How does a small protein grip a helical surface on which greasy and charged side chains lie side by side? This site, on a TolC family protein from unclassified Syntrophobacteraceae, has nonpolar patches at both ends and threonines, arginines and glutamates in between. A binder has to cover the carbon without stranding those charges away from water or a partner.

Target sequence: MDAIRKTQEDFPRQIRVQVEDAGRQLEVARANLKTAQVAVAQAEENRRITLVQYREQVIVFSEVLDAEVSLTRARTSHAEALYGYQLAWVDLERTTGGPLPPPTAPTGSLEPRQAAESNR

Starting minibinder, 89 residues: MSKFKEKMEELEDEILETLKKASKKFDYIEKKIADNGLPDVDDLEDLRNLEEKLSKQAEELSELEKEWEEEQEKDRKKKKAKKKRKKKD

Folding the sequences together gives this model.
Amino acid sequence: MDAIRKTQEDFPRQIRVQVEDAGRQLEVARANLKTAQVAVAQAEENRRITLVQYREQVIVFSEVLDAEVSLTRARTSHAEALYGYQLAWVDLERTTGGPLPPPTAPTGSLEPRQAAESNR
Amino acid sequence: MSKFKEKMEELEDEILETLKKASKKFDYIEKKIADNGLPDVDDLEDLRNLEEKLSKQAEELSELEKEWEEEQEKDRKKKKAKKKRKKKD
């Protein structure tokens, strides 16, 4: 697959693939951010429970530390997800030449244009 | 006995210091976000280094606790053996 004509014909397809890839990456980044937010909340609750168990002398300090490690990891992943989301957004803006237009589709009930401009 | 306990206490102090550093870094990042900023690559590298250090410290503490438990179990067995010999002539 190499004809010179093929190269010219592939430009619109390459742009569509780049835009679709950027959109997928943004969707993945958004999902990762939501997952990271949930993971932080879960780790915070687990840490709270673990501290109660430690005060009740049901567990040893290393188990409390494991909960602290898990919370630290979850908060780190959340920071990474925020960074990744920003990168995906910037990449999408670069690929599309700026902010995406709102998803507006012309419908069968088009708004009539205002009175013709007197353009001059 | 006191050697293991002293090592464990020193490691616990180091762990608490690492947690304090991580907490300060997270507070800094949260303040950045509140000011419409975001964590940058240096922030992420700092967090990853703190997480890795904390994970290694946690593993070391767990190993020290395991060794100390094994040593105490040996002492209990020695005390039980001495009691049995005392009951016999």
């Amino acid at each position: 697959m190499d004809a010179i004509r093929k190269t010219q014909e592939d430009f619109p397809r390459q742009i569509r693939v780049q835009v679709e890839d950027a959109g997928r990456q943004l969707e993945v980044a958004r999902a990762n951010l939501k997952t990271a937010q949930v993971a932080v909340a879960q780790a915070e609750e687990n840490r709270r429970i673990t501290l109660v168990q430690y005060r009740e002398q049901v567990i040893v300090f290393s188990e409390v530390l494991d909960a602290e490690v898990s919370l630290t990891r979850a908060r780190t992943s959340h920071a990474e997800a925020l960074y990744g989301y920003q990168l995906a957004w910037v990449d999408l803006e670069r690929t599309t030449g700026g902010p995406l237009p709102p998803p507006t589709a012309p419908t069968g009930s088009l708004e009539p244009r205002q009175a013709a401009e007197s353009n001059r | 006995m006191s050697k293991f306990k002293e090592k464990m206490e020193e490691l616990e102090d180091e762990i608490l210091e690492t947690l304090k550093k991580a907490s300060k870094k997270f507070d800094y990042i949260e303040k950045k976000i509140a000011d419409n900023g975001l964590p940058d690559v240096d922030d992420l590298e700092d967090l990853r280094n703190l997480e890795e250090k904390l994970s290694k410290q946690a593993e070391e503490l767990s190993e020290l606790e395991k060794e100390w438990e094994e040593e105490q179990e040996k002492d209990r067995k020695k005390k039980k053996a001495k009691k049995k010999r005392k009951k016999k002539d």

The binder lays two helices, joined by a loop, along the site. The loop end sits by target L82, Y83 and Q86, and the other end of the interface covers target F61 and L65. Every structure and binding outcome here is computed, not measured. Each step makes a mutation in the parent, meaning the best design so far.

## Step 1: E12P

Is binding predicted to be tighter or looser after E12P?

Result: Much looser. Binder E12, in helix 1, rests against target F61, whereas proline makes no lasting contact. The binder shifts, and its E30 loses a salt bridge to target R75. Proline lacks a backbone amide hydrogen and may disturb the helix, though losing the glutamate could matter in itself.

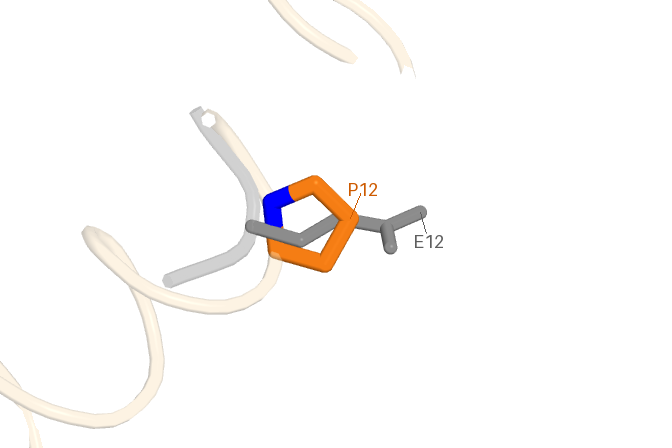
E12P, with the old binder overlaid on the new pose, the old side chain gray and the new orange; target residues, blue in close-ups, are too distant to appear here. Each close-up shows one of several predicted models, with close polar atoms joined by dashes; the discussion ignores those that don't recur across predictions.

## Step 2: K87L

How is predicted binding affected by K87L?

Result: It isn't, really. Binder position 87 lies near the end of helix 2, where neither lysine nor leucine keeps in contact with the target. The added nonpolar surface presumably has nothing to cover, and the parent stays.

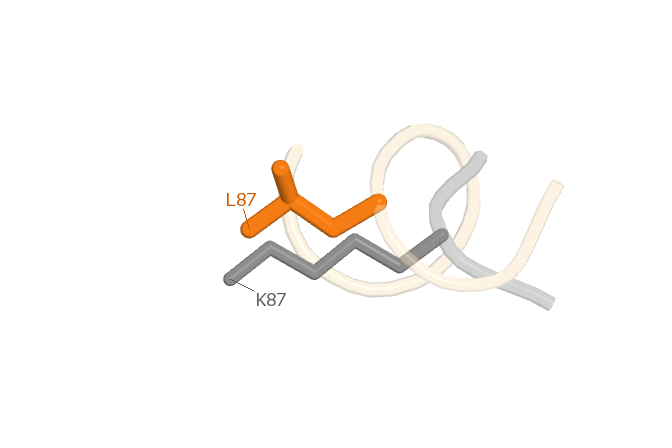
K87L, with the old binder overlaid on the new pose and no target residue near enough to draw.

## Step 3: L47K

Might the L47K variant be expected to bind the target more poorly?

Result: Yes, far poorer binding is expected. Binder L47, in helix 2, sits against target T76 in the middle of the site. With lysine there, the binder cannot be placed reliably, so its new contacts are unknown. The cost of burying a charge is a plausible cause. Leucine stays.

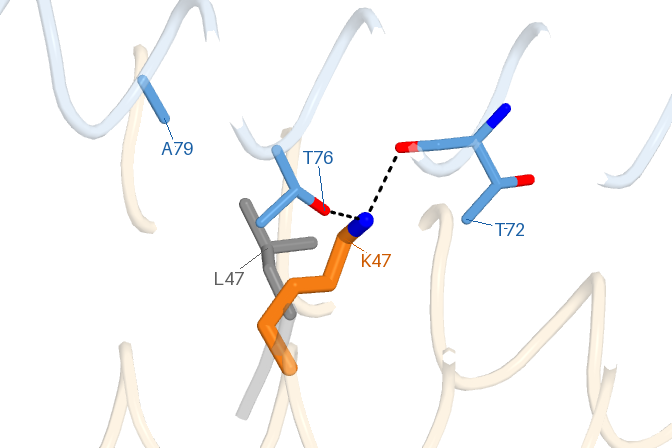
L47K beside target T72, T76 and A79.

## Step 4: D40N

Is the D40N variant modelled as a stronger or weaker binder than the parent?

Result: Weaker. Binder D40, in the loop, only grazes target Y83. Asparagine has no stable contact, and the binder changes position. So faint a contact explains little; the negative charge may instead help stabilize the start of helix 2. The mutation is dropped.

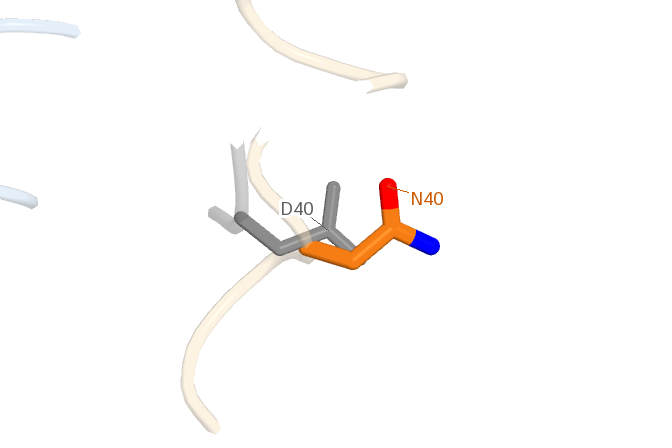
D40N, with the old binder overlaid on the new pose and no target residue in drawing range.

## Step 5: L54N

If we swap in L54N, is the binder predicted to hold the target any differently?

Result: Not really. Binder L54, in helix 2, touches target V69 and T72, while the polar asparagine keeps only V69. The binder resettles: its L38 meets target Y83, its A58 meets target V69, and its L44 leaves target E80. The gains may offset the losses. The parent keeps leucine.

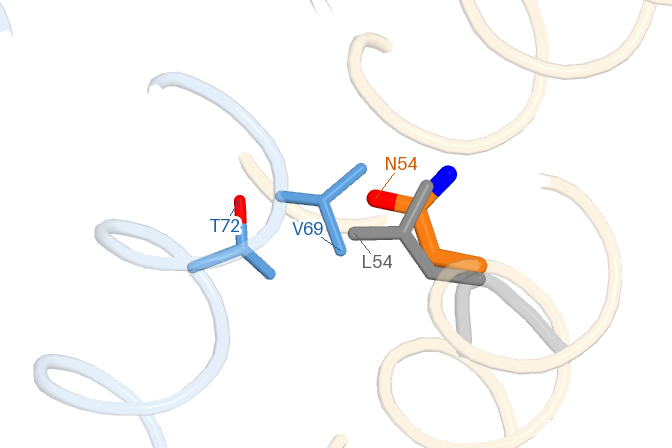
L54N beside target V69 and T72, with the old binder overlaid on the new pose.

## Step 6: R48K

Is R48K a predicted improvement over the parent for binding the target?

Result: No, it is a setback. At this helix 2 position, both arginine and lysine form a salt bridge with target E80. However, binder L44 and E65 lose their packing against target E80 and S62, respectively, even as binder P39 gains target Y83. Charge alone seems insufficient, and arginine's longer reach and broad tip may fit better. Arginine stays.

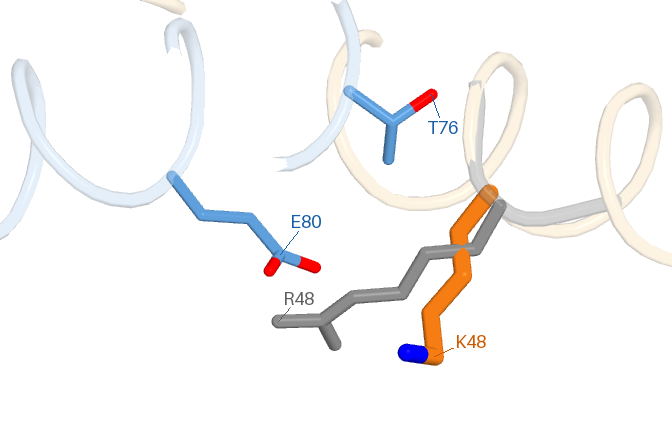
R48K beside target T76 and E80.

## Step 7: E51F

Should we expect tighter or looser binding after E51F?

Result: Far looser, by prediction. Binder E51, in helix 2, lies against target R73 and pairs with its charge. Phenylalanine cannot make that salt bridge, which this parent may depend on, but the variant has no dependable bound structure in which to check. It is set aside.

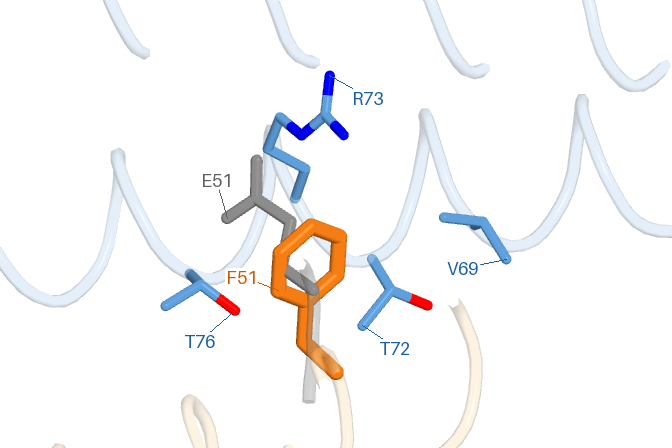
E51F among target V69, T72, R73 and T76.

## Step 8: L44V

How does L44V affect computed binding?

Result: Positively. Binder L44, in helix 2, contacts target A79, E80 and Y83, while the shorter valine contacts only E80. The binder moves, bringing its P39 against target Y83. Its F26 leaves target T72 and T76, and its E30 loses the salt bridge to target R75. These contacts do not readily explain a gain; perhaps less bulk lets the helices seat more comfortably. L44V is carried forward.

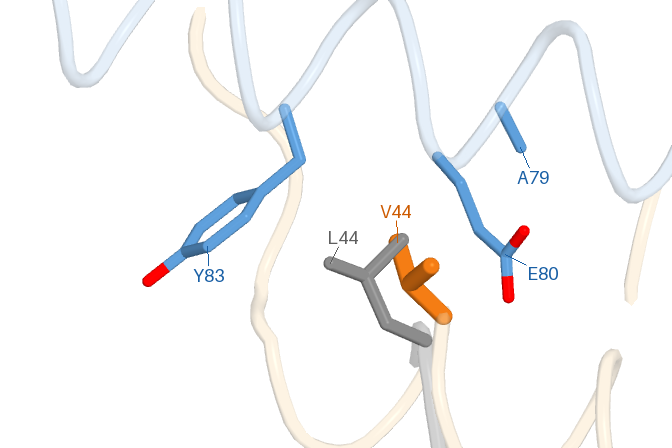
L44V beside target A79, E80 and Y83, with the old binder overlaid on the new pose.

## Step 9: E30A

Might E30A be expected to weaken binding?

Result: No; predicted binding is similar. Binder E30, in helix 1, has already parted from target R75 in this parent, and alanine likewise has no regular partner. There appears to be little left to lose. The parent is unchanged.

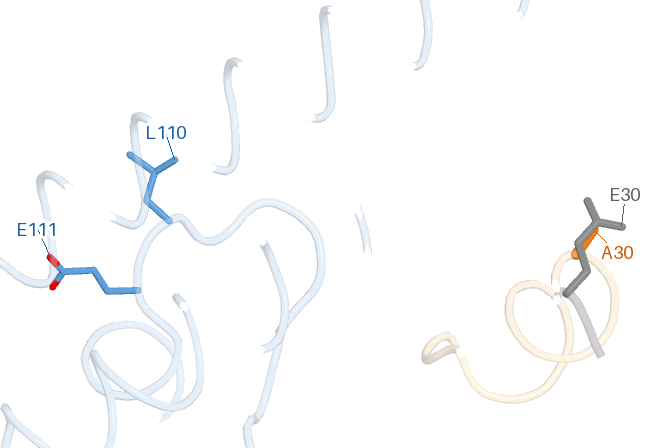
E30A with target L110 and E111.

## Step 10: I15Y

Is the I15Y variant predicted to be a stronger or weaker binder than the parent?

Result: Much weaker. Like isoleucine, tyrosine at this helix 1 position meets target L65, but the binder is displaced. Binder E12 and L16 both come off that leucine, and binder E65 loses a hydrogen bond to target S62. The ring is probably too bulky to share the patch with its neighbours, and isoleucine stays.

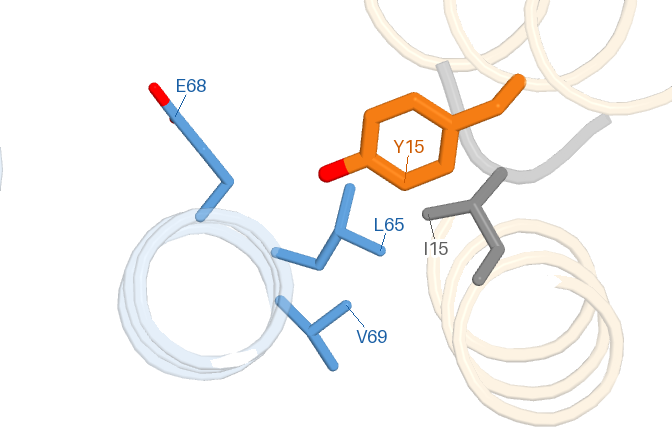
I15Y beside target L65, E68 and V69.

## Step 11: L16Y

With L16Y swapped in, does the modelled binder hold on any differently?

Result: Yes, it loses much of its predicted hold. Binder L16, in helix 1, nestles against target F61 and L65, and tyrosine settles on neither. Binder E12 also loses target L65. New contacts elsewhere, including binder L61 with target F61, do not compensate. This nonpolar patch seems to suit leucine better than a long, hydroxyl-tipped ring. The mutation is dropped.

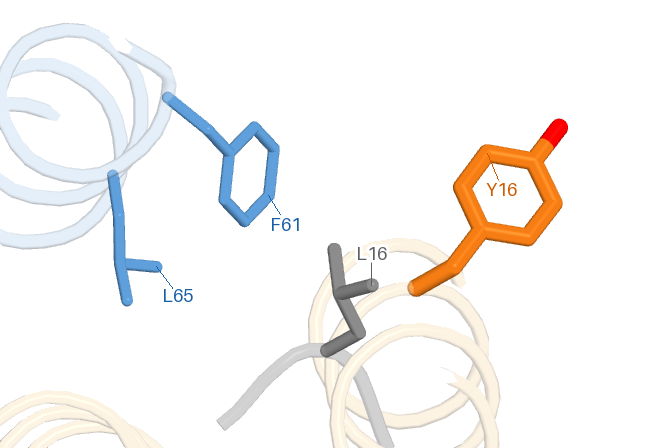
L16Y with target F61 and L65.

## Step 12: F26K

Does F26K improve on the parent's predicted binding?

Result: No, it is a large step backward. Binder F26, in helix 1, lies against target R75, and aromatic rings generally make good partners for arginine. Lysine still touches that arginine but puts a positive charge beside it, so repulsion is the likely penalty. Phenylalanine stays.

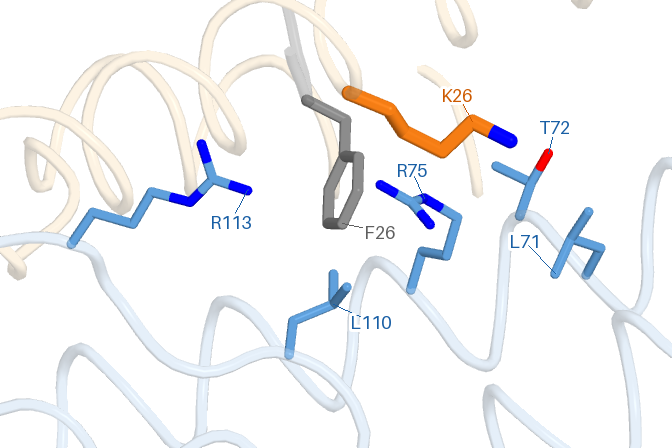
F26K with target R75 and nearby L71, T72, L110 and R113.

## Step 13: E12F

Is computed binding tighter or looser after E12F?

Result: Much looser. In this parent, binder E12 touches target F61 and L65. Phenylalanine looks a natural match for them, yet no trustworthy bound arrangement emerges. Since proline also fares badly, glutamate may offer something both lack, such as a flexible stem for packing with a tip that can stay in water. It is retained.

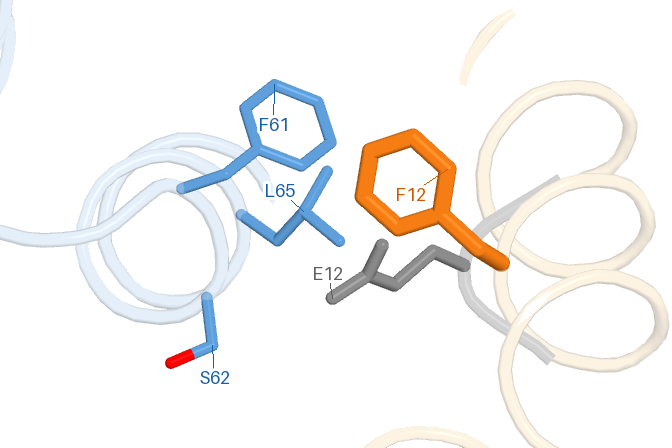
E12F beside target F61, S62 and L65, with the variant overlaid on the parent's pose.

## Step 14: I33A

How is modelled binding affected by I33A?

Result: Positively. Binder I33, late in helix 1, contacts target L82, and alanine keeps that contact with only a methyl group. Binder I29 now reaches target A79, suggesting that the smaller residue lets the helix come closer. At the far end, binder E12 and L16 lose target L65, and binder E65 loses a hydrogen bond to target S62. I33A joins L44V in the parent.

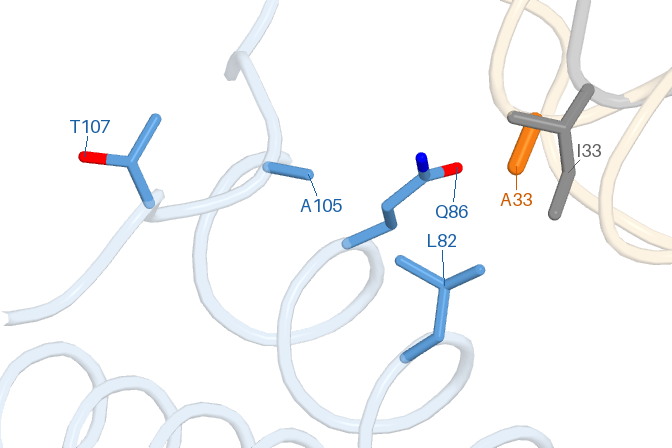
I33A with target L82, Q86, A105 and T107.

## Step 15: E51F

Might E51F be expected to bind more poorly when the parent carries L44V and I33A?

Result: No; similar binding is expected. Binder E51 touches target T72, R73 and T76 and forms a salt bridge with R73. Phenylalanine gives up the bridge and target T76 but still lies against the other two, while binder L16 loses target F61. The mutation that is so costly in step 7 is tolerated here, perhaps because the reseated binder relies less on that charge pair. With no gain, glutamate stays.

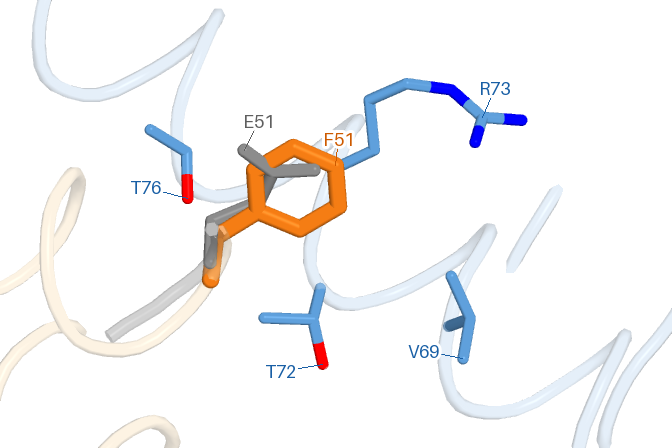
E51F among target V69, T72, R73 and T76.

## Step 16: P39I

Is the P39I variant expected to be a stronger or weaker binder than the parent?

Result: Stronger, by prediction. Binder P39, in the loop, only brushes target L82, Y83 and Q86. Isoleucine packs against them all, and its backbone forms a hydrogen bond to target Q86. A larger nonpolar side chain and a backbone freed from proline's ring may both help. They apparently outweigh binder L38 leaving target Y83 and Q86, and binder L16 leaving target F61. P39I is kept.

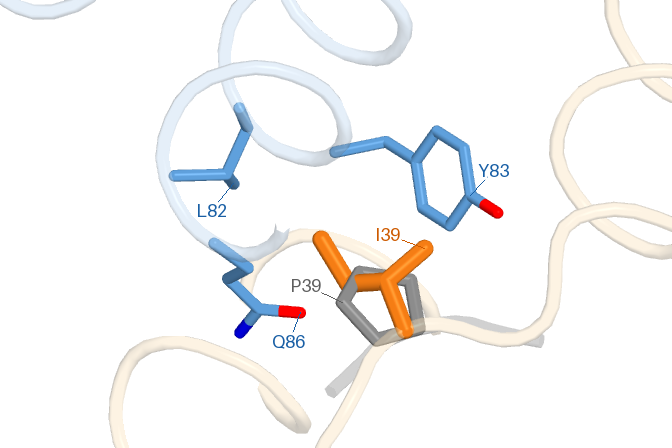
P39I beside target L82, Y83 and Q86.

## What this target wants

The best design carries L44V, I33A and P39I, and is predicted to bind far better than the starting design.

Final sequence: MSKFKEKMEELEDEILETLKKASKKFDYIEKKAADNGLIDVDDVEDLRNLEEKLSKQAEELSELEKEWEEEQEKDRKKKKAKKKRKKKD

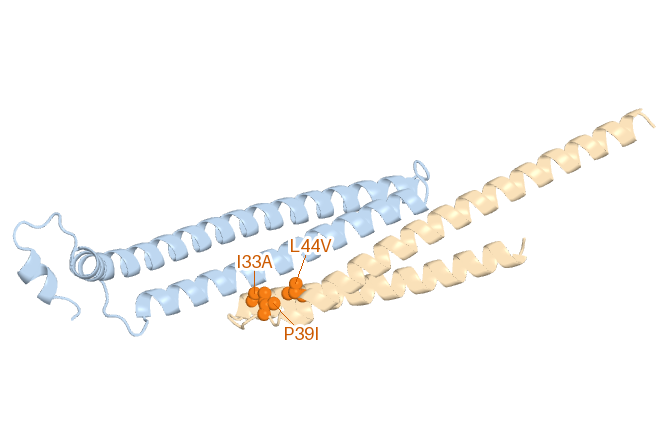
The final complex, with the target pale blue, the binder pale orange and the side chains that differ from the start as orange spheres.

Around target A79, L82, Y83 and Q86, the predictions favor small nonpolar residues on the binder's helices, A33 and V44, and a fuller one in its loop, I39. The backbones of binder G37 and I39 supply hydrogen bonds to target Q86.

In the middle, they favor the binder's aromatic F26 against target R75 and H78, its aliphatic L47 against target T76, and its R48 paired with target E80. Lysine lowers predicted binding at each of these positions. Binder E51 pairs with target R73, but whether it can be replaced depends on the rest of the design. Binder positions 30, 54 and 87 tolerate the substitutions tried.

Near target F61 and L65, the predictions favor aliphatic residues at binder positions 15 and 16 and glutamate at 12. They argue against the aromatic rings tried there, proline at 12, and asparagine in place of binder D40, even though binder positions 12, 16 and 40 are not among the final design's main contacts.